Engineer: What is the target?

Analyst: It is a cold shock domain-containing protein from Vibrionaceae, possibly just one domain of it. The binder, a nanobody, sits against several of its strands and neighbouring loops.

Engineer: Here is the target sequence: MANHRGYITVYEPLKGIGFIRRDRGKDVFLHYSNLDCPEESIIPGAYVTFELKDTPKGPRAEKIQVIGSID

And the starting nanobody: QVQLQESGGGLVQAGGSLRLSCAVSGSISSFEYMDWYRQAPGKQRELVASLSSSGVKGYADSVKGRFTITRDNAKNTVYLQMNSLKPEDTAVYYCHADDSGGGVPSEDDQYWGQGTQVTVSS

The two are predicted to dock like this:
């Protein structure tokens, strides 16, 4: 079950990468291959849920779903 | 022990408004997130609104522009103002507190209220 949440700060569609901001901790890396939602929904301010994976390069999101947007 | 108590649910006609309250027995500012979820019969529980300790608010697409999450730290209370209600908003609404930080959540980091029924008639 995806149990983390945050909002998209940036997404570069040509590269398929972006970042998710959390309330606490580092921004989480997003790669398009880990999306469980349409790529076109990944826009700045989109509110997402995800599973967190710690990697040597930093935290990475998996099973990413857009549920809505920030205020 | 942290306890969450919802109130303010009821029956309302479409287009109407309700304000849900969630009284928390501990300090609400210590939780990473205070949330409202809802669950309609036969459906999965879904996140409706989330308020971070730093003040960021996130909303499901189905409610954005109609629902507002707020908090009153002095009263240790979280609110969900629900405007322009639709029959599809009918559900049990749950208050939720999450203190997972940047790490892996555990059951000891999450607290649920008992739920309050909201019914929107057409």
């Amino acid at each position: 079950m995806a149990n983390h949440r945050g909002y998209i700060t940036v997404y570069e569609p040509l590269k398929g990468i972006g970042f998710i901001r959390r309330d606490r901790g580092k921004d989480v890396f997003l790669h398009y291959s880990n999306l469980d939602c349409p790529e076109e929904s990944i826009i700045p301010g989109a509110y997402v849920t995800f599973e967190l994976k710690d990697t040597p390069k930093g935290p990475r999101a998996e099973k990413i779903q857009v549920i809505g947007s920030i205020d | 022990q942290v306890q969450l108590q919802e109130s303010g649910g009821g029956l309302v006609q479409a287009g109407g408004s309700l304000r849900l309250s969630c009284a928390v027995s501990g300090s609400i500012s210590s939780f990473e997130y205070m949330d409202w979820y809802r669950q309609a019969p036969g459906k999965q529980r879904e996140l409706v609104a989330s308020l971070s300790s730093s003040g960021v608010k996130g909303y499901a697409d189905s409610v954005k522009g109609r629902f507002t999450i707020t908090r009153d730290n002095a009263k240790n209370t979280v609110y969900l103002q629900m405007n322009s209600l639709k029959p599809e908003d009918t559900a049990v609404y749950y208050c939720h507190a999450d203190d997972s930080g940047g790490g892996v959540p555990s059951e000891d980091d999450q607290y649920w209220g008992q739920g309050t029924q909201v019914t929107v008639s057409s």

What does the site offer?

Analyst: The target presents charged Arg5, Asp23 and Arg24, aromatic Tyr7 and Tyr47, and a strand running from Ile67 to Ile70. Numbering is sequential along each chain, not by an antibody scheme. All structures and binding effects here are computed estimates that experiments would have to confirm.

Engineer: What happens with Y33V in CDR1 and G58D in CDR2?

Analyst: Computed binding goes down sharply, so the start remains the working design. Binder Tyr33 lies against target Arg5 and Asp23 and hydrogen-bonds to their backbones, while Gly58 grazes Tyr47, Ser69 and Ile70. The mutant has no reliable pose. A charge may suit that largely nonpolar spot poorly, but neither change is isolated.

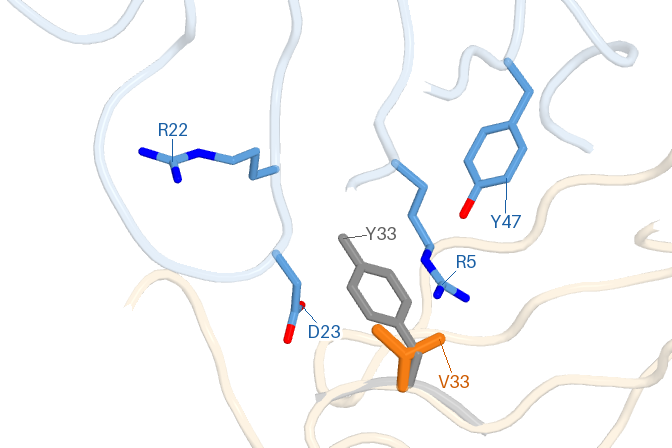
Y33V overlaid on the earlier pose near target Arg5, Arg22, Asp23 and Tyr47, with the old side chain gray, the new one orange and target residues blue. The close-ups each come from a single predicted structure, whose polar contacts are dashed; the discussion ignores those that don't recur across predictions.

Engineer: And Y33P with G58A?

Analyst: This mutant outperforms the start in silico and becomes the working design. Binder Pro33 gives up the tyrosine's hydrogen bonds but still rests on target Arg5. Ala58 fits against target Tyr47 and Ile70, and the binder's Leu47 and Val56 gain contacts there too. Better nonpolar packing may explain the gain, though the credit belongs to the pair.

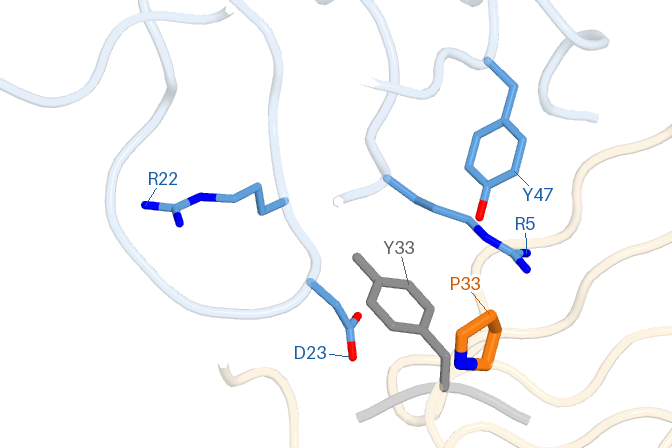
Y33P beside target Arg5, Arg22, Asp23 and Tyr47.

Engineer: How do P33G and S53G fare?

Analyst: The mutant is less likely to bind, by the model, and is set aside. Binder position 33 loses its contact with target Arg5, and position 53 in CDR2 loses its hydrogen bond to Asp23. Two glycines may also make the loops more flexible and costlier to hold in place.

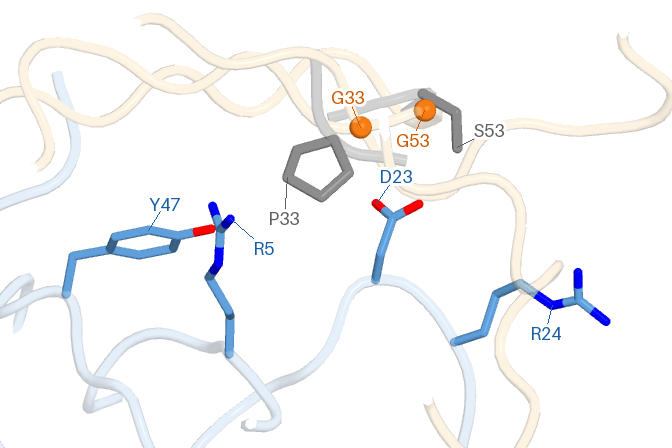
S53G and P33G near target Arg5, Asp23, Arg24 and Tyr47.

Engineer: What about S50F alone, in CDR2?

Analyst: It is far inferior by the score. Binder Ser50 sits against target Tyr47 and hydrogen-bonds to it, whereas the mutant has no dependable pose. Phenylalanine lacks the hydroxyl and is probably too large for the space.

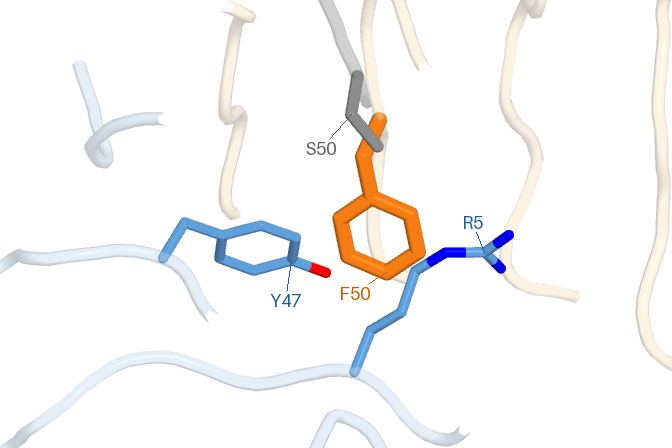
S50F with target Arg5 and Tyr47.

Engineer: What do S53D and Y59L do?

Analyst: Computed binding is about unchanged, so neither is kept. Binder Asp53 trades a hydrogen bond to target Asp23 for a salt bridge with Arg24, but sits near Asp23's like charge, so the effects may cancel. Leu59 in CDR2 retains the tyrosine's backbone bond to target Ser69 and its packing against Asp71.

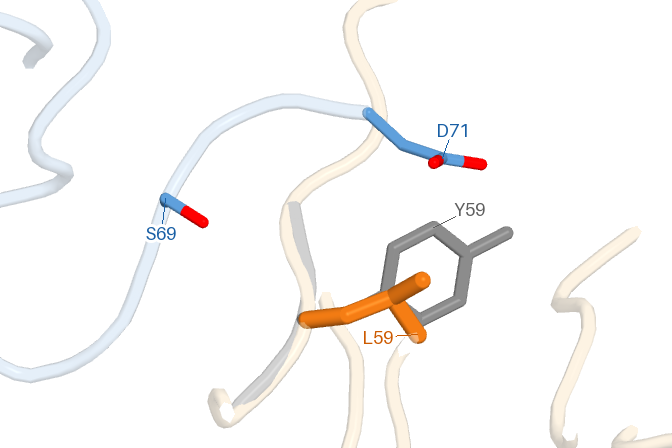
Y59L next to target Ser69 and Asp71.

Engineer: Suppose we take S50R and S54R.

Analyst: That mutant underperforms badly in silico. The binder's serines hydrogen-bond to target Tyr47 and Asp23, respectively, and with arginines no trustworthy pose emerges. Arg50 would bring bulk and positive charge close to target Arg5, a plausible problem, although Arg54 may contribute.

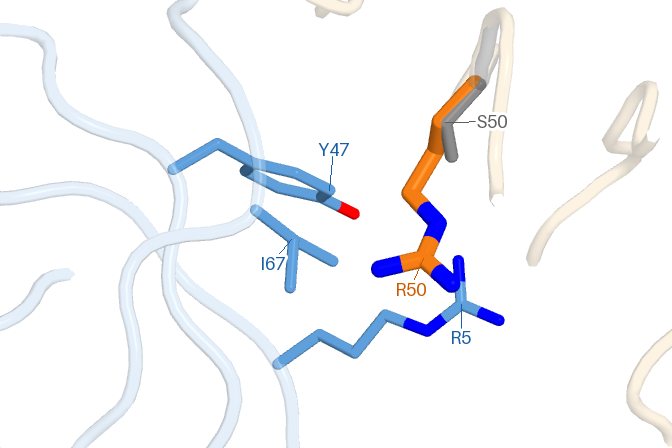
S50R overlaid on the earlier pose, with target Arg5, Tyr47 and Ile67.

Engineer: Where do E32S in CDR1 and D99P in CDR3 lead?

Analyst: Computed binding goes up, and both enter the working design. Binder Glu32 forms a salt bridge with target Arg24 but also crowds negative Asp23, while Ser32 makes no lasting contact. Pro99 only brushes Arg24, replacing an aspartate with no stable partner at this stage. Relief of repulsion or a stiffer CDR3 could be responsible.

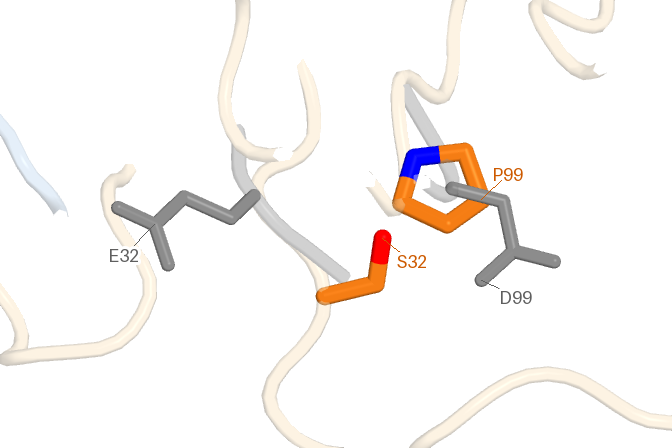
E32S and D99P, with the old binder overlaid on the new pose and no target residue close enough to draw.

Engineer: How about D35N in CDR1 together with Y59L?

Analyst: By the model, this mutant is much less likely to bind. Binder Asp35 forms a salt bridge with target Arg5, which neutral Asn35 no longer holds, and Ser53 loses its bonds to Asp23. Leu59 again preserves its contacts, so the lost charge is the likelier cause, even though binder Asp98 now pairs with Arg5.

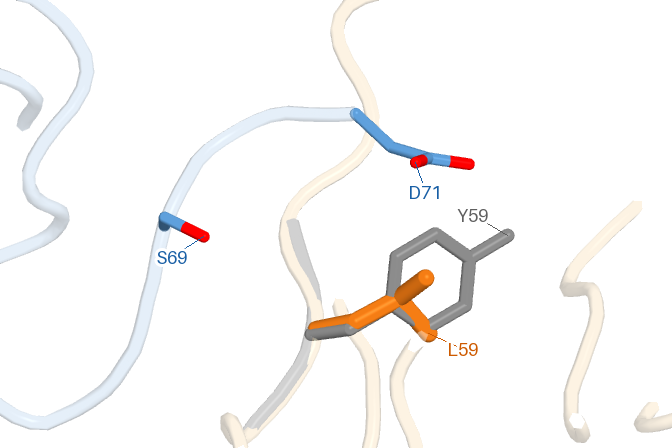
Y59L alongside target Ser69 and Asp71.

Engineer: What comes of G103S and P105A in CDR3?

Analyst: The mutant is level by the score, and the working design stays. Binder Ser103 keeps the glycine's backbone bond to target His4 and adds a hydrogen bond to the backbone of Arg24. Ala105 touches Asn3 as the proline does. The extra bond brings no evident advantage.

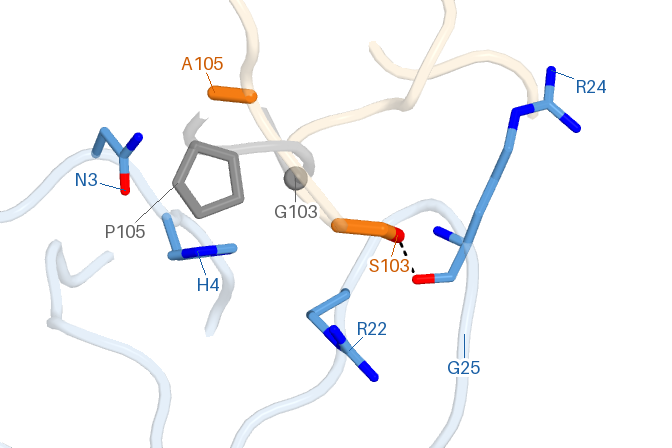
G103S and P105A among target Asn3, His4, Arg22, Arg24 and Gly25.

Engineer: And D35Q with S50G?

Analyst: Computed binding drops steeply. Binder Gln35 still hydrogen-bonds to target Arg5 but cannot form a salt bridge, and Gly50 loses the serine's bond to Tyr47 and most of its contact. Binder Asp98 again reaches Arg5 without rescuing the mutant. This fits a need for charge at 35, though Gly50 may share the blame.

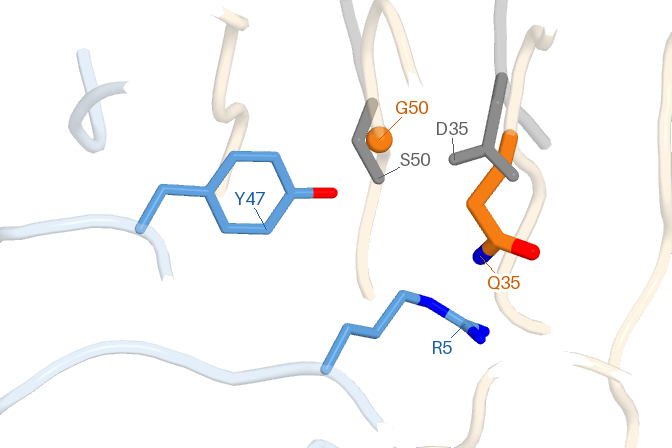
D35Q and S50G facing target Arg5 and Tyr47.

Engineer: What is the effect of P33N and S53N?

Analyst: The mutant performs about equally in silico and is not adopted. Where binder Pro33 now only skims the target, Asn33 lies on Arg5 and hydrogen-bonds to Tyr47. Asn53 loses the serine's bonds to target Asp23, while binder Ser54 regains one. The gains and losses appear to balance.

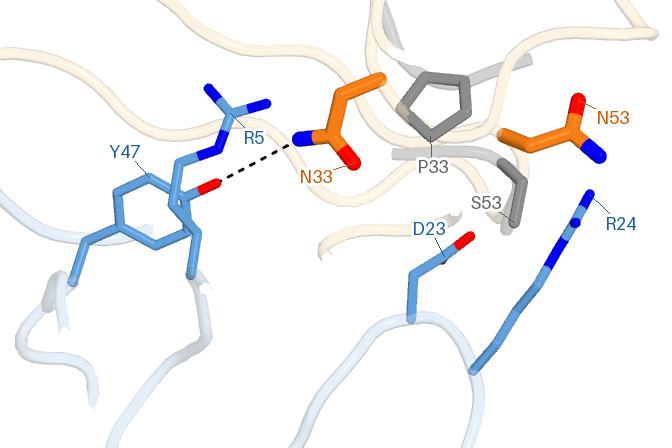
P33N and S53N near target Arg5, Asp23, Arg24 and Tyr47.

Engineer: What about D98L by itself, in CDR3?

Analyst: It is superior by the score and joins the working design. Binder Asp98 has no consistent contact in the preceding design, whereas Leu98 packs against target Asn3 and Arg5. The binder also gains hydrogen bonds from Ser32 to Asp23 and from Ser50 to Arg5. With Asp35 already meeting the arginine's charge, covering its long side chain seems more useful than a second acid.

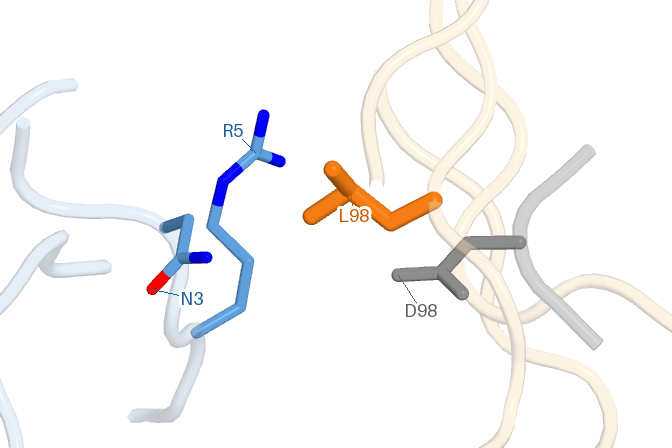
D98L against target Asn3 and Arg5.

Engineer: Does S100R in CDR3 make a difference?

Analyst: The mutant is about as likely to bind, by the model, and is not carried forward. Binder Ser100 has a backbone bond to target Arg24, while Arg100 loses it and brings a like charge nearby. The contacts do not explain why this costs so little.

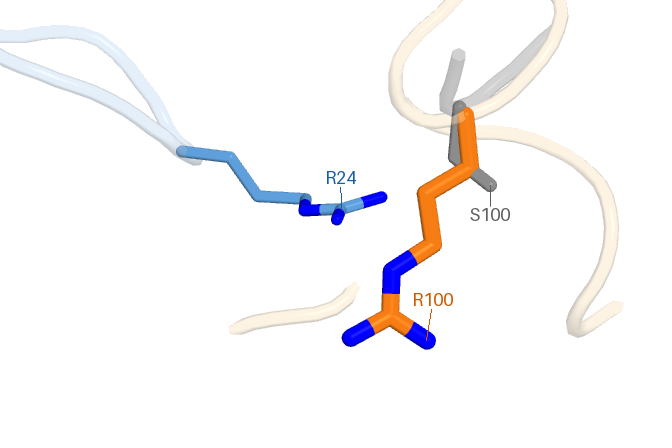
S100R near target Arg24.

Engineer: And V104Y, in the same loop?

Analyst: Computed binding holds steady, so valine stays. Binder Val104 has no persistent contact, whereas Tyr104 reaches target Leu52 and Asp54 and hydrogen-bonds to the latter's backbone. Binder Ser52 meanwhile stops packing against Asp23. Extra contact at the rim need not improve a design.

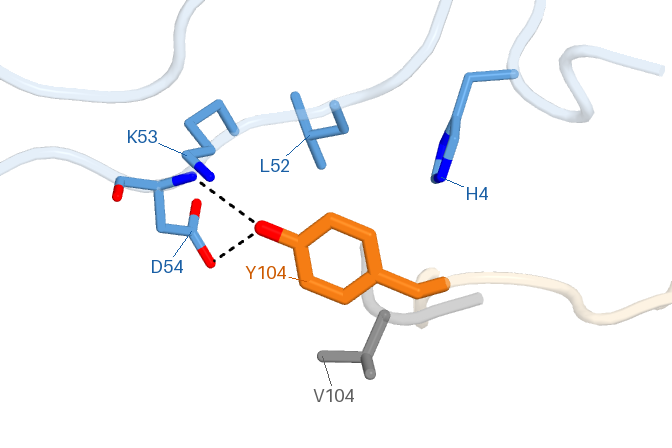
V104Y with target His4, Leu52, Lys53 and Asp54.

Engineer: How does G101R with P105Y turn out?

Analyst: This mutant outperforms the working design in silico and replaces it. Unlike the glycine, binder Arg101 lies along target Arg24 and hydrogen-bonds to its backbone, despite positive Arg22 nearby. Tyr105 loses the proline's contact with His4, but binder Glu107 gains a backbone bond to Asn3, and Tyr37 touches Met1. The loop may settle better, through either change or both.

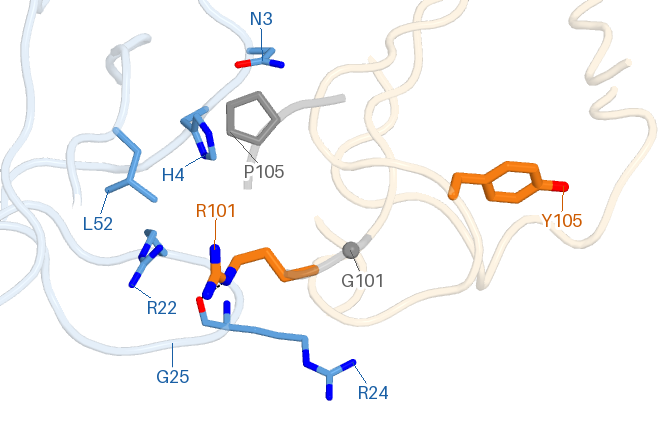
G101R and P105Y around target Asn3, His4, Arg22, Arg24, Gly25 and Leu52.

Engineer: What follows from S50A and S52P in CDR2?

Analyst: The mutant is inferior by the score, so both serines stay. Binder Ala50 still touches target Tyr47 and Pro52 still touches Asp23, but the hydrogen bonds to Arg5, Tyr47 and Asp23 disappear, as do some contacts with Met1 and Arg24. Packing apparently cannot replace both hydroxyls.

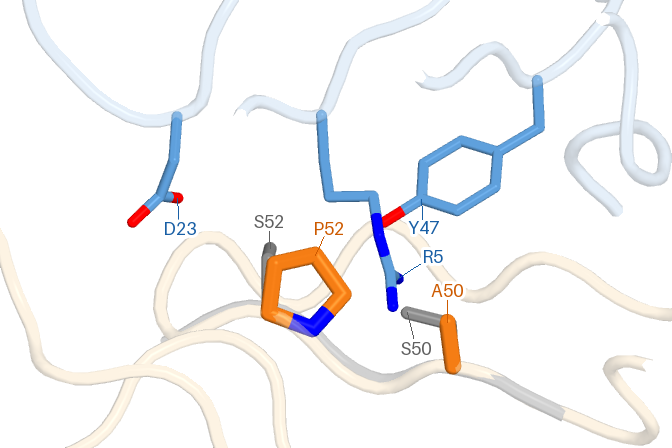
S50A and S52P beside target Arg5, Asp23 and Tyr47.

Engineer: And P33Q with D108Y in CDR3?

Analyst: Computed binding falls a long way, and both are dropped. Binder Gln33 keeps the contact with target Arg5 and adds a hydrogen bond to Tyr47. Tyr108 loses the aspartate's backbone bond to Asn3, and binder Ser32 lets go of Asp23. Since Asn33 makes similar contacts in a neutral mutant, D108Y is suspect, but glutamine's length could also matter.

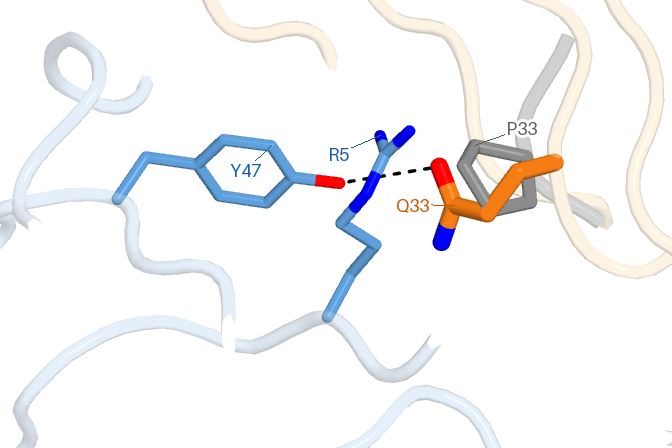
P33Q near target Arg5 and Tyr47.

Engineer: Which design is best overall?

Analyst: The one carrying E32S, Y33P, G58A, D98L, D99P, G101R and P105Y. By the model, it is far more likely to bind than the start, and its interface is predicted with confidence.

Its sequence is: QVQLQESGGGLVQAGGSLRLSCAVSGSISSFSPMDWYRQAPGKQRELVASLSSSGVKAYADSVKGRFTITRDNAKNTVYLQMNSLKPEDTAVYYCHALPSRGGVYSEDDQYWGQGTQVTVSS

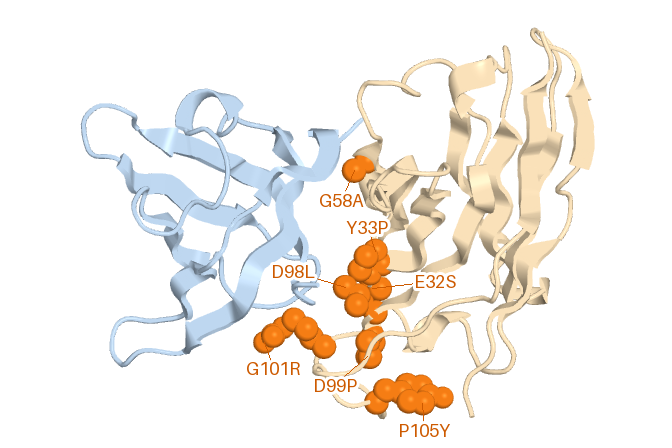
The final complex, with the target pale blue, the binder pale orange and side chains that differ from the start as orange spheres.

Engineer: So what does this target want from a binder?

Analyst: The predictions favor surrounding target Arg5 with an acid at binder position 35, a nonpolar side chain at 98 and a compact residue such as proline at 33. They favor a small hydroxyl at 50, between Arg5 and Tyr47, and serines at 32 and 52 to 54 around Asp23, with some latitude at 53.

Alanine at binder position 58 fits against target Tyr47 and Ile70, while the backbones of 57 and 59 pair with Asp71 and Ser69. In CDR3, the favored design has Arg101 along target Arg24 and backbone bonds from 107 and 108 to Asn3.

The predictions argue against bulk at 50, neutralizing 35, or removing hydroxyls at both 50 and 52. An acid at 58 and tyrosine at 108 also look risky, though much of this evidence comes from paired changes.